The target is a Sel1 repeat-containing protein from Butyrivibrio.

Target sequence: MDIQKKQKLLDLIDKAGKGSIEAAEEIAMAYFTGSLEGKKNLVKAKKWASYAAKHGSENAADILKKLS

Starting nanobody sequence: DVQLVESGGGLVQPGGSLRLSCAASGFTFDDYALGWFRQAPGKEREFIGAIFVEFDITYYAISERGRFTISRDNSKNTLYLQMNSLRPEDTAVYYCAAMYGNGGSFTEAENYDYWGQGTLVTVSS

Structure prediction before any mutation:
Amino acid sequence: MDIQKKQKLLDLIDKAGKGSIEAAEEIAMAYFTGSLEGKKNLVKAKKWASYAAKHGSENAADILKKLS
Amino acid sequence: DVQLVESGGGLVQPGGSLRLSCAASGFTFDDYALGWFRQAPGKEREFIGAIFVEFDITYYAISERGRFTISRDNSKNTLYLQMNSLRPEDTAVYYCAAMYGNGGSFTEAENYDYWGQGTLVTVSS
Repeated sequence: MDIQKKQKLLDLIDKAGKGSIEAAEEIAMAYFTGSLEGKKNLVKAKKWASYAAKHGSENAADILKKLS
Repeated sequence: DVQLVESGGGLVQPGGSLRLSCAASGFTFDDYALGWFRQAPGKEREFIGAIFVEFDITYYAISERGRFTISRDNSKNTLYLQMNSLRPEDTAVYYCAAMYGNGGSFTEAENYDYWGQGTLVTVSS
């Protein structure tokens, strides 16, 4: 059941490690909402959103506002 | 039962604006991500953006950031897509859709369980 969601998260992390800011944004959103793991992880959401926002992501900046 | 009905499509000149509506019924928004997608002739459905209602947070595809805005009216169970600076390439059928907030990747159409019938937007002189 969760294998497809886990694989999606791993694929996003791989893309982000290769420099994709779009992947980093999606990871941050997934941890913020719990969309992939079924539960929120706000520590990871903040980490990924901070990284993406430093690289110009407005989606990630919006996540950081909700976390403050 | 979840139902989604789009409206507001039509013919518009390049540079113009349109506001699409999606009337939703049969569910509590709190558990859902609500997304906008579009499909141009001969192309696959394209993700535009989504809102996670519980968290009141929106996410936009990078290609659409700055021109399109997603909002909702808390009292009317209605989702909106404001589209500005429209171009002929924006010509498509526009769909609203819903998935459970933990239903998988919110950028992928296959994870959305409920779809409206679509509303046509034509951008032409």

All structures and outcomes described here were computed, and none was measured.

## Variant 1: F52V

The binder's F52, in CDR2, lay against target M29, T33 and S35. F52V ranked far lower than the start. No reliable complex was modelled, perhaps because valine cannot cover the same surface as the ring.

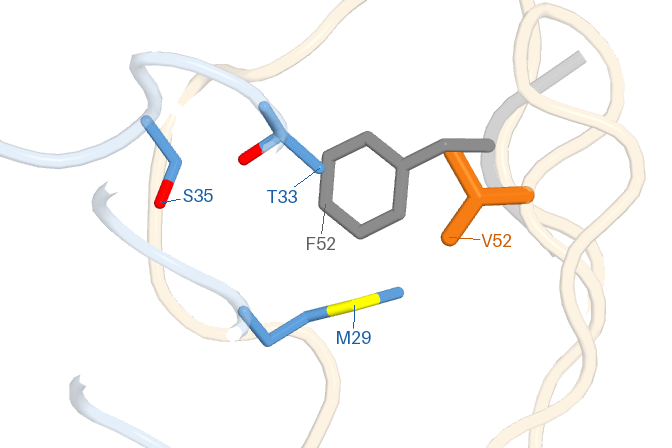
F52V beside target M29, T33 and S35, with the old side chain gray, the new one orange and target residues blue. In every panel, a dashed line is a polar contact in that particular model; only those that persist from model to model count as bonds in the text.

## Variant 2: F55G+S105K+T107R

In CDR2, F55 touched target F32, T33 and K40. In CDR3, S105 touched target K8, and both S105 and T107 hydrogen-bonded to target E26. Predicted binding was greatly reduced, and the binding mode became uncertain. Losing the ring or either hydroxyl could be responsible.

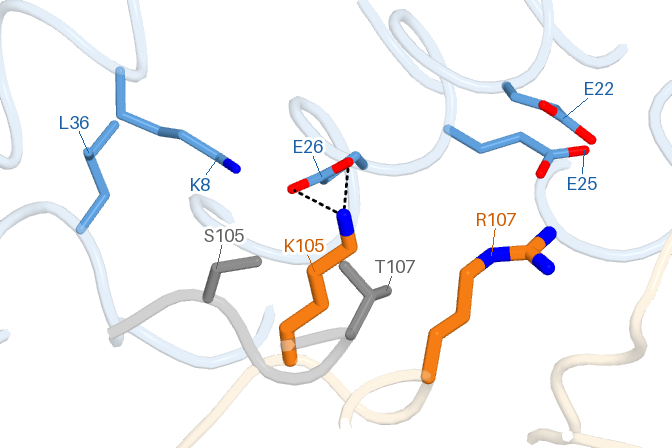
S105K+T107R near target K8, E22, E25 and E26.

## Variant 3: F55E

This edit put an acid in place of the ring that met target F32, T33 and K40. The variant was expected to be a much weaker binder than the start. Without a dependable pose, contacts could not explain why.

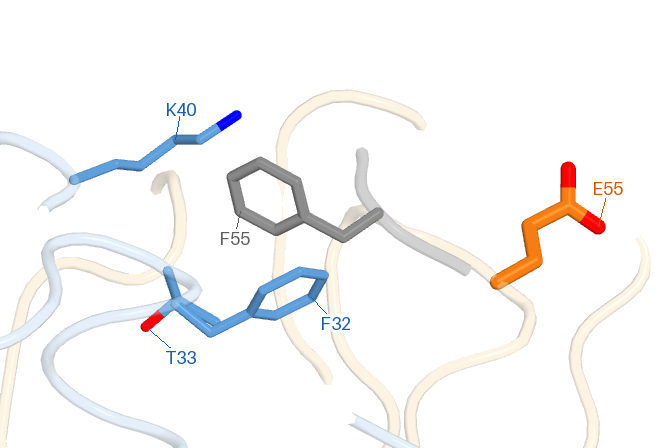
F55E laid onto the earlier pose, with target F32, T33 and K40.

## Variant 4: D56Q+F106I+E108M

The binder's D56 and E108 formed salt bridges with target K66 and K8, respectively, while F106 rested on target E26 and M29. Together the edits were predicted to diminish binding sharply. No clear pose emerged, possibly because two charge pairs and an aromatic ring went at once.

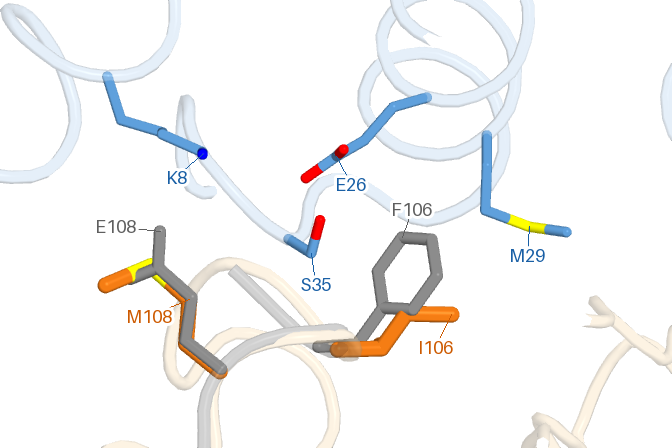
F106I+E108M near target K8, E26 and M29.

## Variant 5: D56Y+G101S+N102T

D56 paired with target K66. In CDR3, G101 grazed target G34 and S35, and N102 had a backbone hydrogen bond with target K5. This variant ranked higher and became the best design so far.

Y56 lost the salt bridge but kept a backbone hydrogen bond with target K66, while T102 kept its bond and added contact with target G38. Elsewhere, binder Y59 reached target E26, and binder R65 paired with target E25. This comparison alone could not credit any one edit.

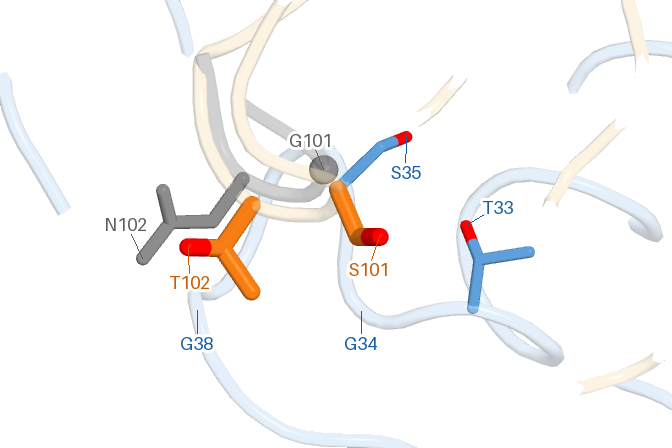
G101S+N102T beside target T33, G34, S35 and G38.

## Variant 6: T102N

T102, in contact with target K5 and G38, went back to asparagine. Predicted binding was reduced. Both contacts persisted, so they did not explain the preference for threonine.

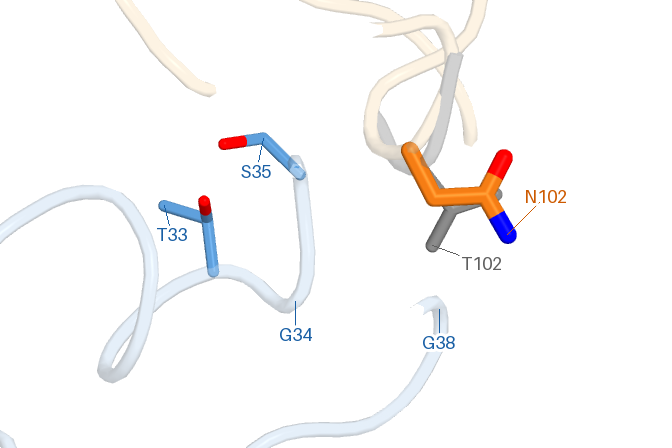
T102N near target G34, S35 and G38.

## Variant 7: F55I+S101T+G104Q

F55 sat on target F32, T33 and K40, S101 skimmed target T33 to S35, and G104 shared a backbone-to-backbone hydrogen bond with target S35. The variant ranked far lower and could not be placed reliably. A side chain at 104 may disturb that close approach, though the other edits could also matter.

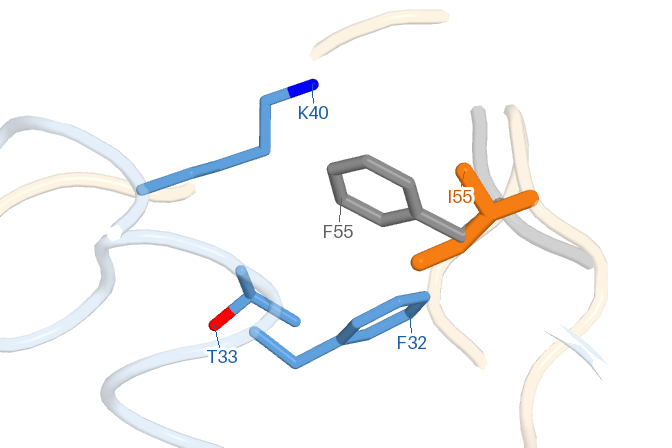
F55I laid onto the earlier pose, with target F32, T33 and K40.

## Variant 8: I57F+S101G+T102N

I57, in CDR2, nestled among target M29, F32, D62, I63 and K66. The binder's S101 brushed the target loop around S35, and T102 met target K5 and G38. Much weaker binding was predicted, with no trustworthy pose. Phenylalanine may be too bulky here, but T102N had already been unfavorable alone.

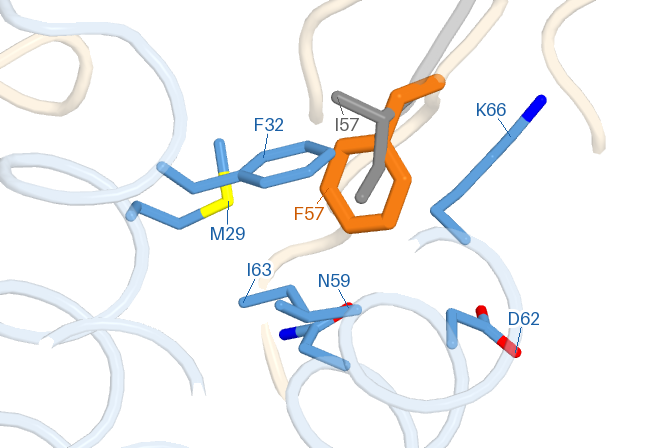
I57F among target M29, F32, D62, I63 and K66.

## Variant 9: G103S

G103, in CDR3, made only glancing contact with target K5 and S35. Serine was predicted to diminish binding. The contacts stayed the same, so the cost may lie in a loop shape that suits glycine.

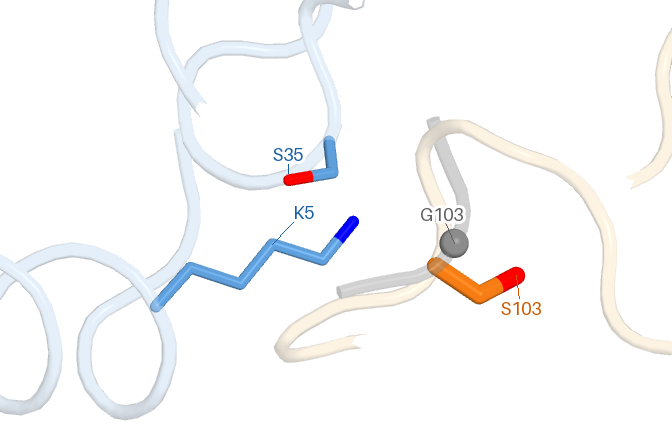
G103S near target K5 and S35.

## Variant 10: Y56D

Y56 held target K66 through a backbone hydrogen bond. With aspartate restored, predicted binding was improved, and the best design so far was now the start plus G101S+N102T. D56 regained its salt bridge with target K66, a likely source of the gain, and binder T107 also settled against target E26.

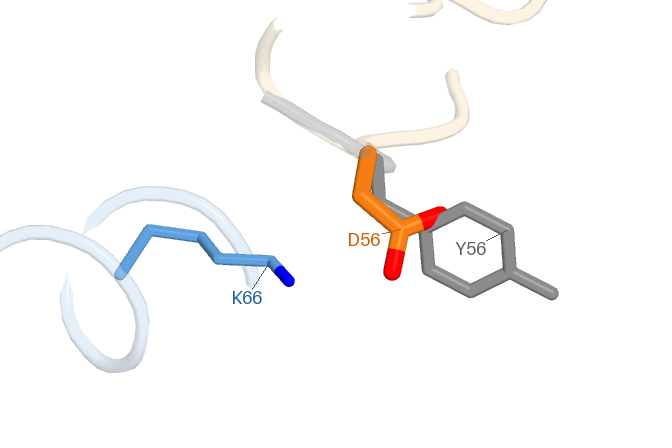
Y56D beside target K66.

## Variant 11: S101G

S101 only brushed target S35. Replacing it with glycine gave a variant that ranked far lower. The faint contact remained and did not explain the drop. Serine may help hold CDR3 in shape, since glycine allows a backbone more freedom.

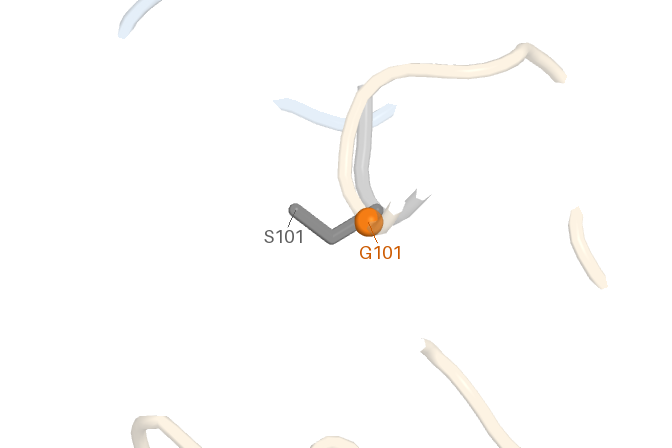
S101G, with no target residue close enough to be drawn.

## Variant 12: T102N

T102, still touching target K5 and G38, was changed again, this time with D56 present. The variant was predicted to bind more weakly. It lost the contact with target G38, but variant 6 had declined without that loss. Threonine's branched side chain steadying the loop would fit both results.

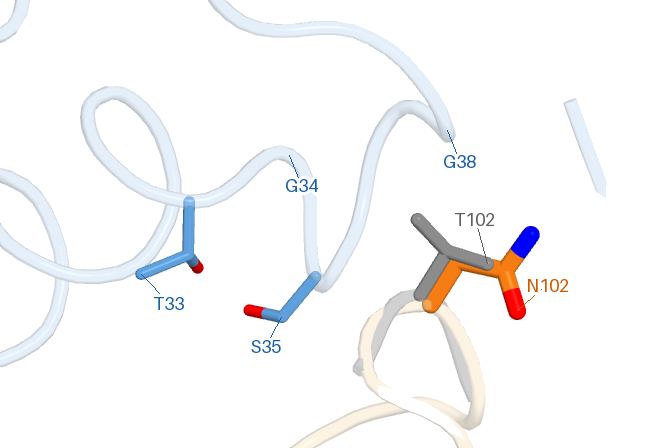
T102N beside target T33, G34, S35 and G38.

## Variant 13: F52A

The ring covering target M29, T33 and S35 was cut back to a methyl group. Predicted binding fell steeply, leaving no convincing complex. As with valine, this suggested that the site needs a large side chain.

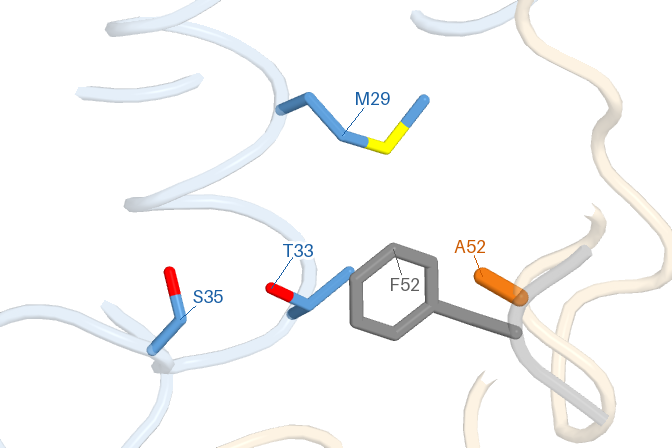
F52A near target M29, T33 and S35.

## Variant 14: Y59F+G104A+F106Y

Y59, in CDR2, lay across target E25, E26, M29 and N59. G104 bonded to the backbone of target S35, and F106 touched target E26 and M29. This combination was expected to be a far weaker binder, and its pose was uncertain. Each edit added or removed just one heavy atom, suggesting a tight fit at one or more of these sites.

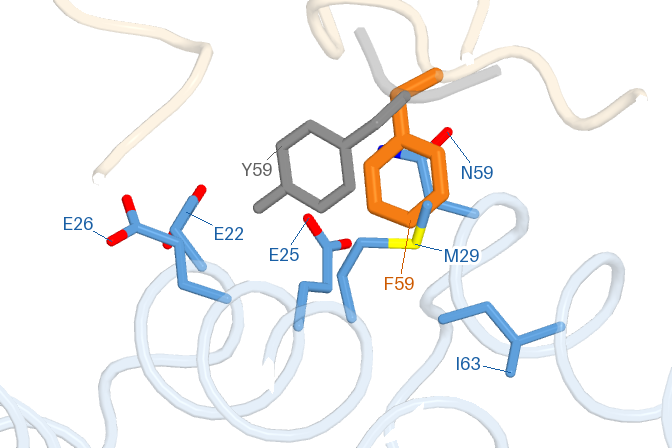
Y59F among target E25, E26, M29 and N59.

## Variant 15: F52Y+Y59N+E108Q

The binder's F52 and Y59 both leaned on target M29 and its neighbors, while E108 paired with target K8. The variant ranked far lower, without a reliable pose. An added hydroxyl, a lost ring or a lost charge could each have contributed.

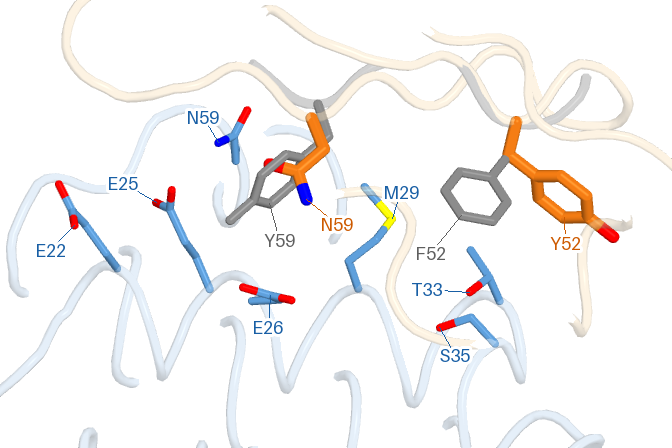
F52Y+Y59N laid onto the earlier pose, with target E25, M29, T33 and N59.

## Variant 16: I57E+F106L+T107R

I57 contacted target M29, F32, I63 and K66, F106 met target E26 and M29, and T107 hydrogen-bonded to target E26. The edits were predicted to diminish binding greatly, and no dependable complex formed in the model. Burying a charge at 57 is one plausible cause, though it was not tested alone.

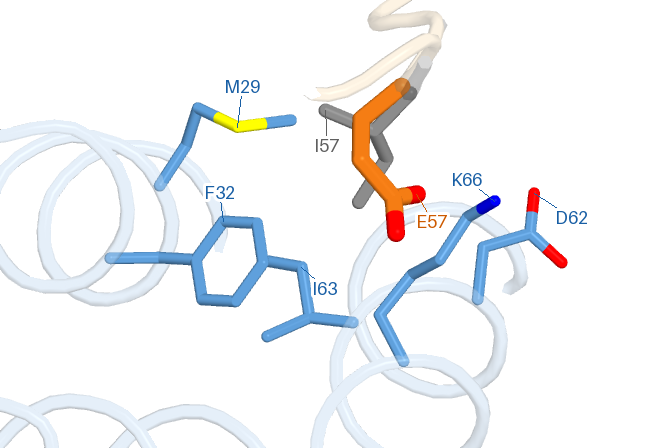
I57E laid onto the earlier pose, with target M29, F32, I63 and K66.

## Variant 17: F55E

F55, resting on target F32, T33 and K40, again became glutamate, now alongside S101 and T102. The variant was predicted to bind more tightly and became the best design so far.

E55 kept those contacts and added a salt bridge with target K40, while binder I57 reached target D62. Glutamate can pack with its methylene groups and pair with lysine at its tip. The same edit had ranked far lower in variant 3, so its benefit may require a pose already steadied by G101S+N102T.

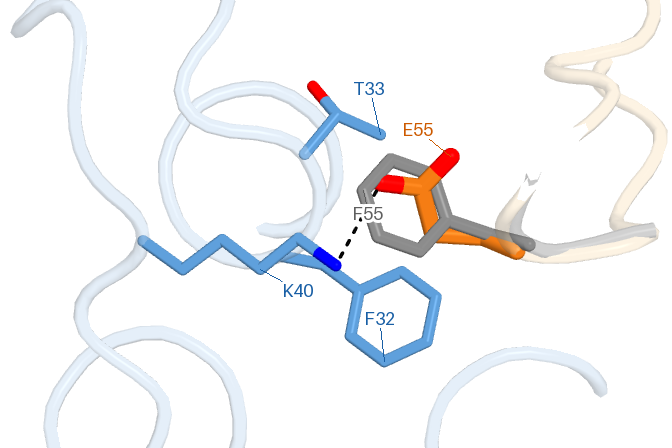
F55E beside target F32, T33 and K40.

## Variant 18: I57D+S101P+S105W

I57 occupied the patch around target M29, F32 and I63, S101 grazed target G34 and S35, and S105 touched target K8 and hydrogen-bonded to target E26. Predicted binding was greatly reduced.

W105 spread over a broad surface including target L9, L12 and L36, and P101 still made little contact. D57 formed a salt bridge with target K66 but left the hydrophobic patch, and binder F52 and E55 also lost packing. The new contacts apparently could not offset these losses, although proline may also have strained CDR3.

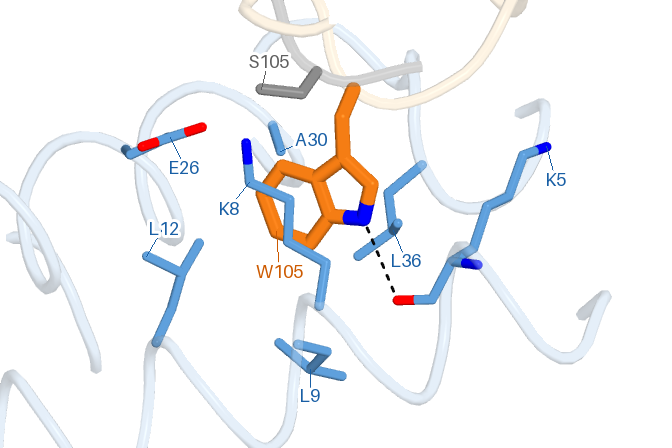
S105W among target K5, K8, L9, L12, E26 and L36.

## What the predictions favor

The best design overall was variant 17, carrying F55E+G101S+N102T, and it ranked far higher than the start.

Final sequence: DVQLVESGGGLVQPGGSLRLSCAASGFTFDDYALGWFRQAPGKEREFIGAIFVEEDITYYAISERGRFTISRDNSKNTLYLQMNSLRPEDTAVYYCAAMYSTGGSFTEAENYDYWGQGTLVTVSS

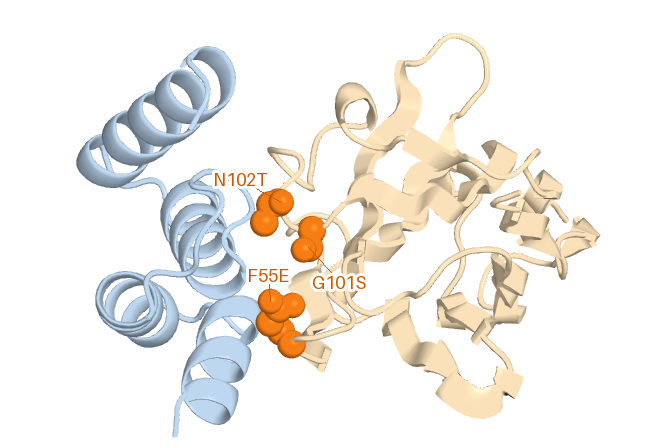
The final complex, with the target pale blue, the binder pale orange and side chains that differ from the start as orange spheres.

The predictions favor a hydrophobic cluster of binder F52, I57, Y59 and F106 around target M29. The evidence is clearest for F52, as the others changed only in combinations. Around this cluster, acids suit the target's lysines: binder E55 pairs with target K40, D56 with target K66, and E108 with target K8. Glutamate at 55 was favored only with S101 and T102 present.

In CDR3, the models prefer serine at 101, threonine at 102 and glycine at 103. They also retain G104 against the backbone of target S35, and small hydroxyl side chains at 105 and 107 facing target E26. They argue against shrinking F52 or putting glycine at 101 and, less certainly, against a charge at 57 or a side chain at 104.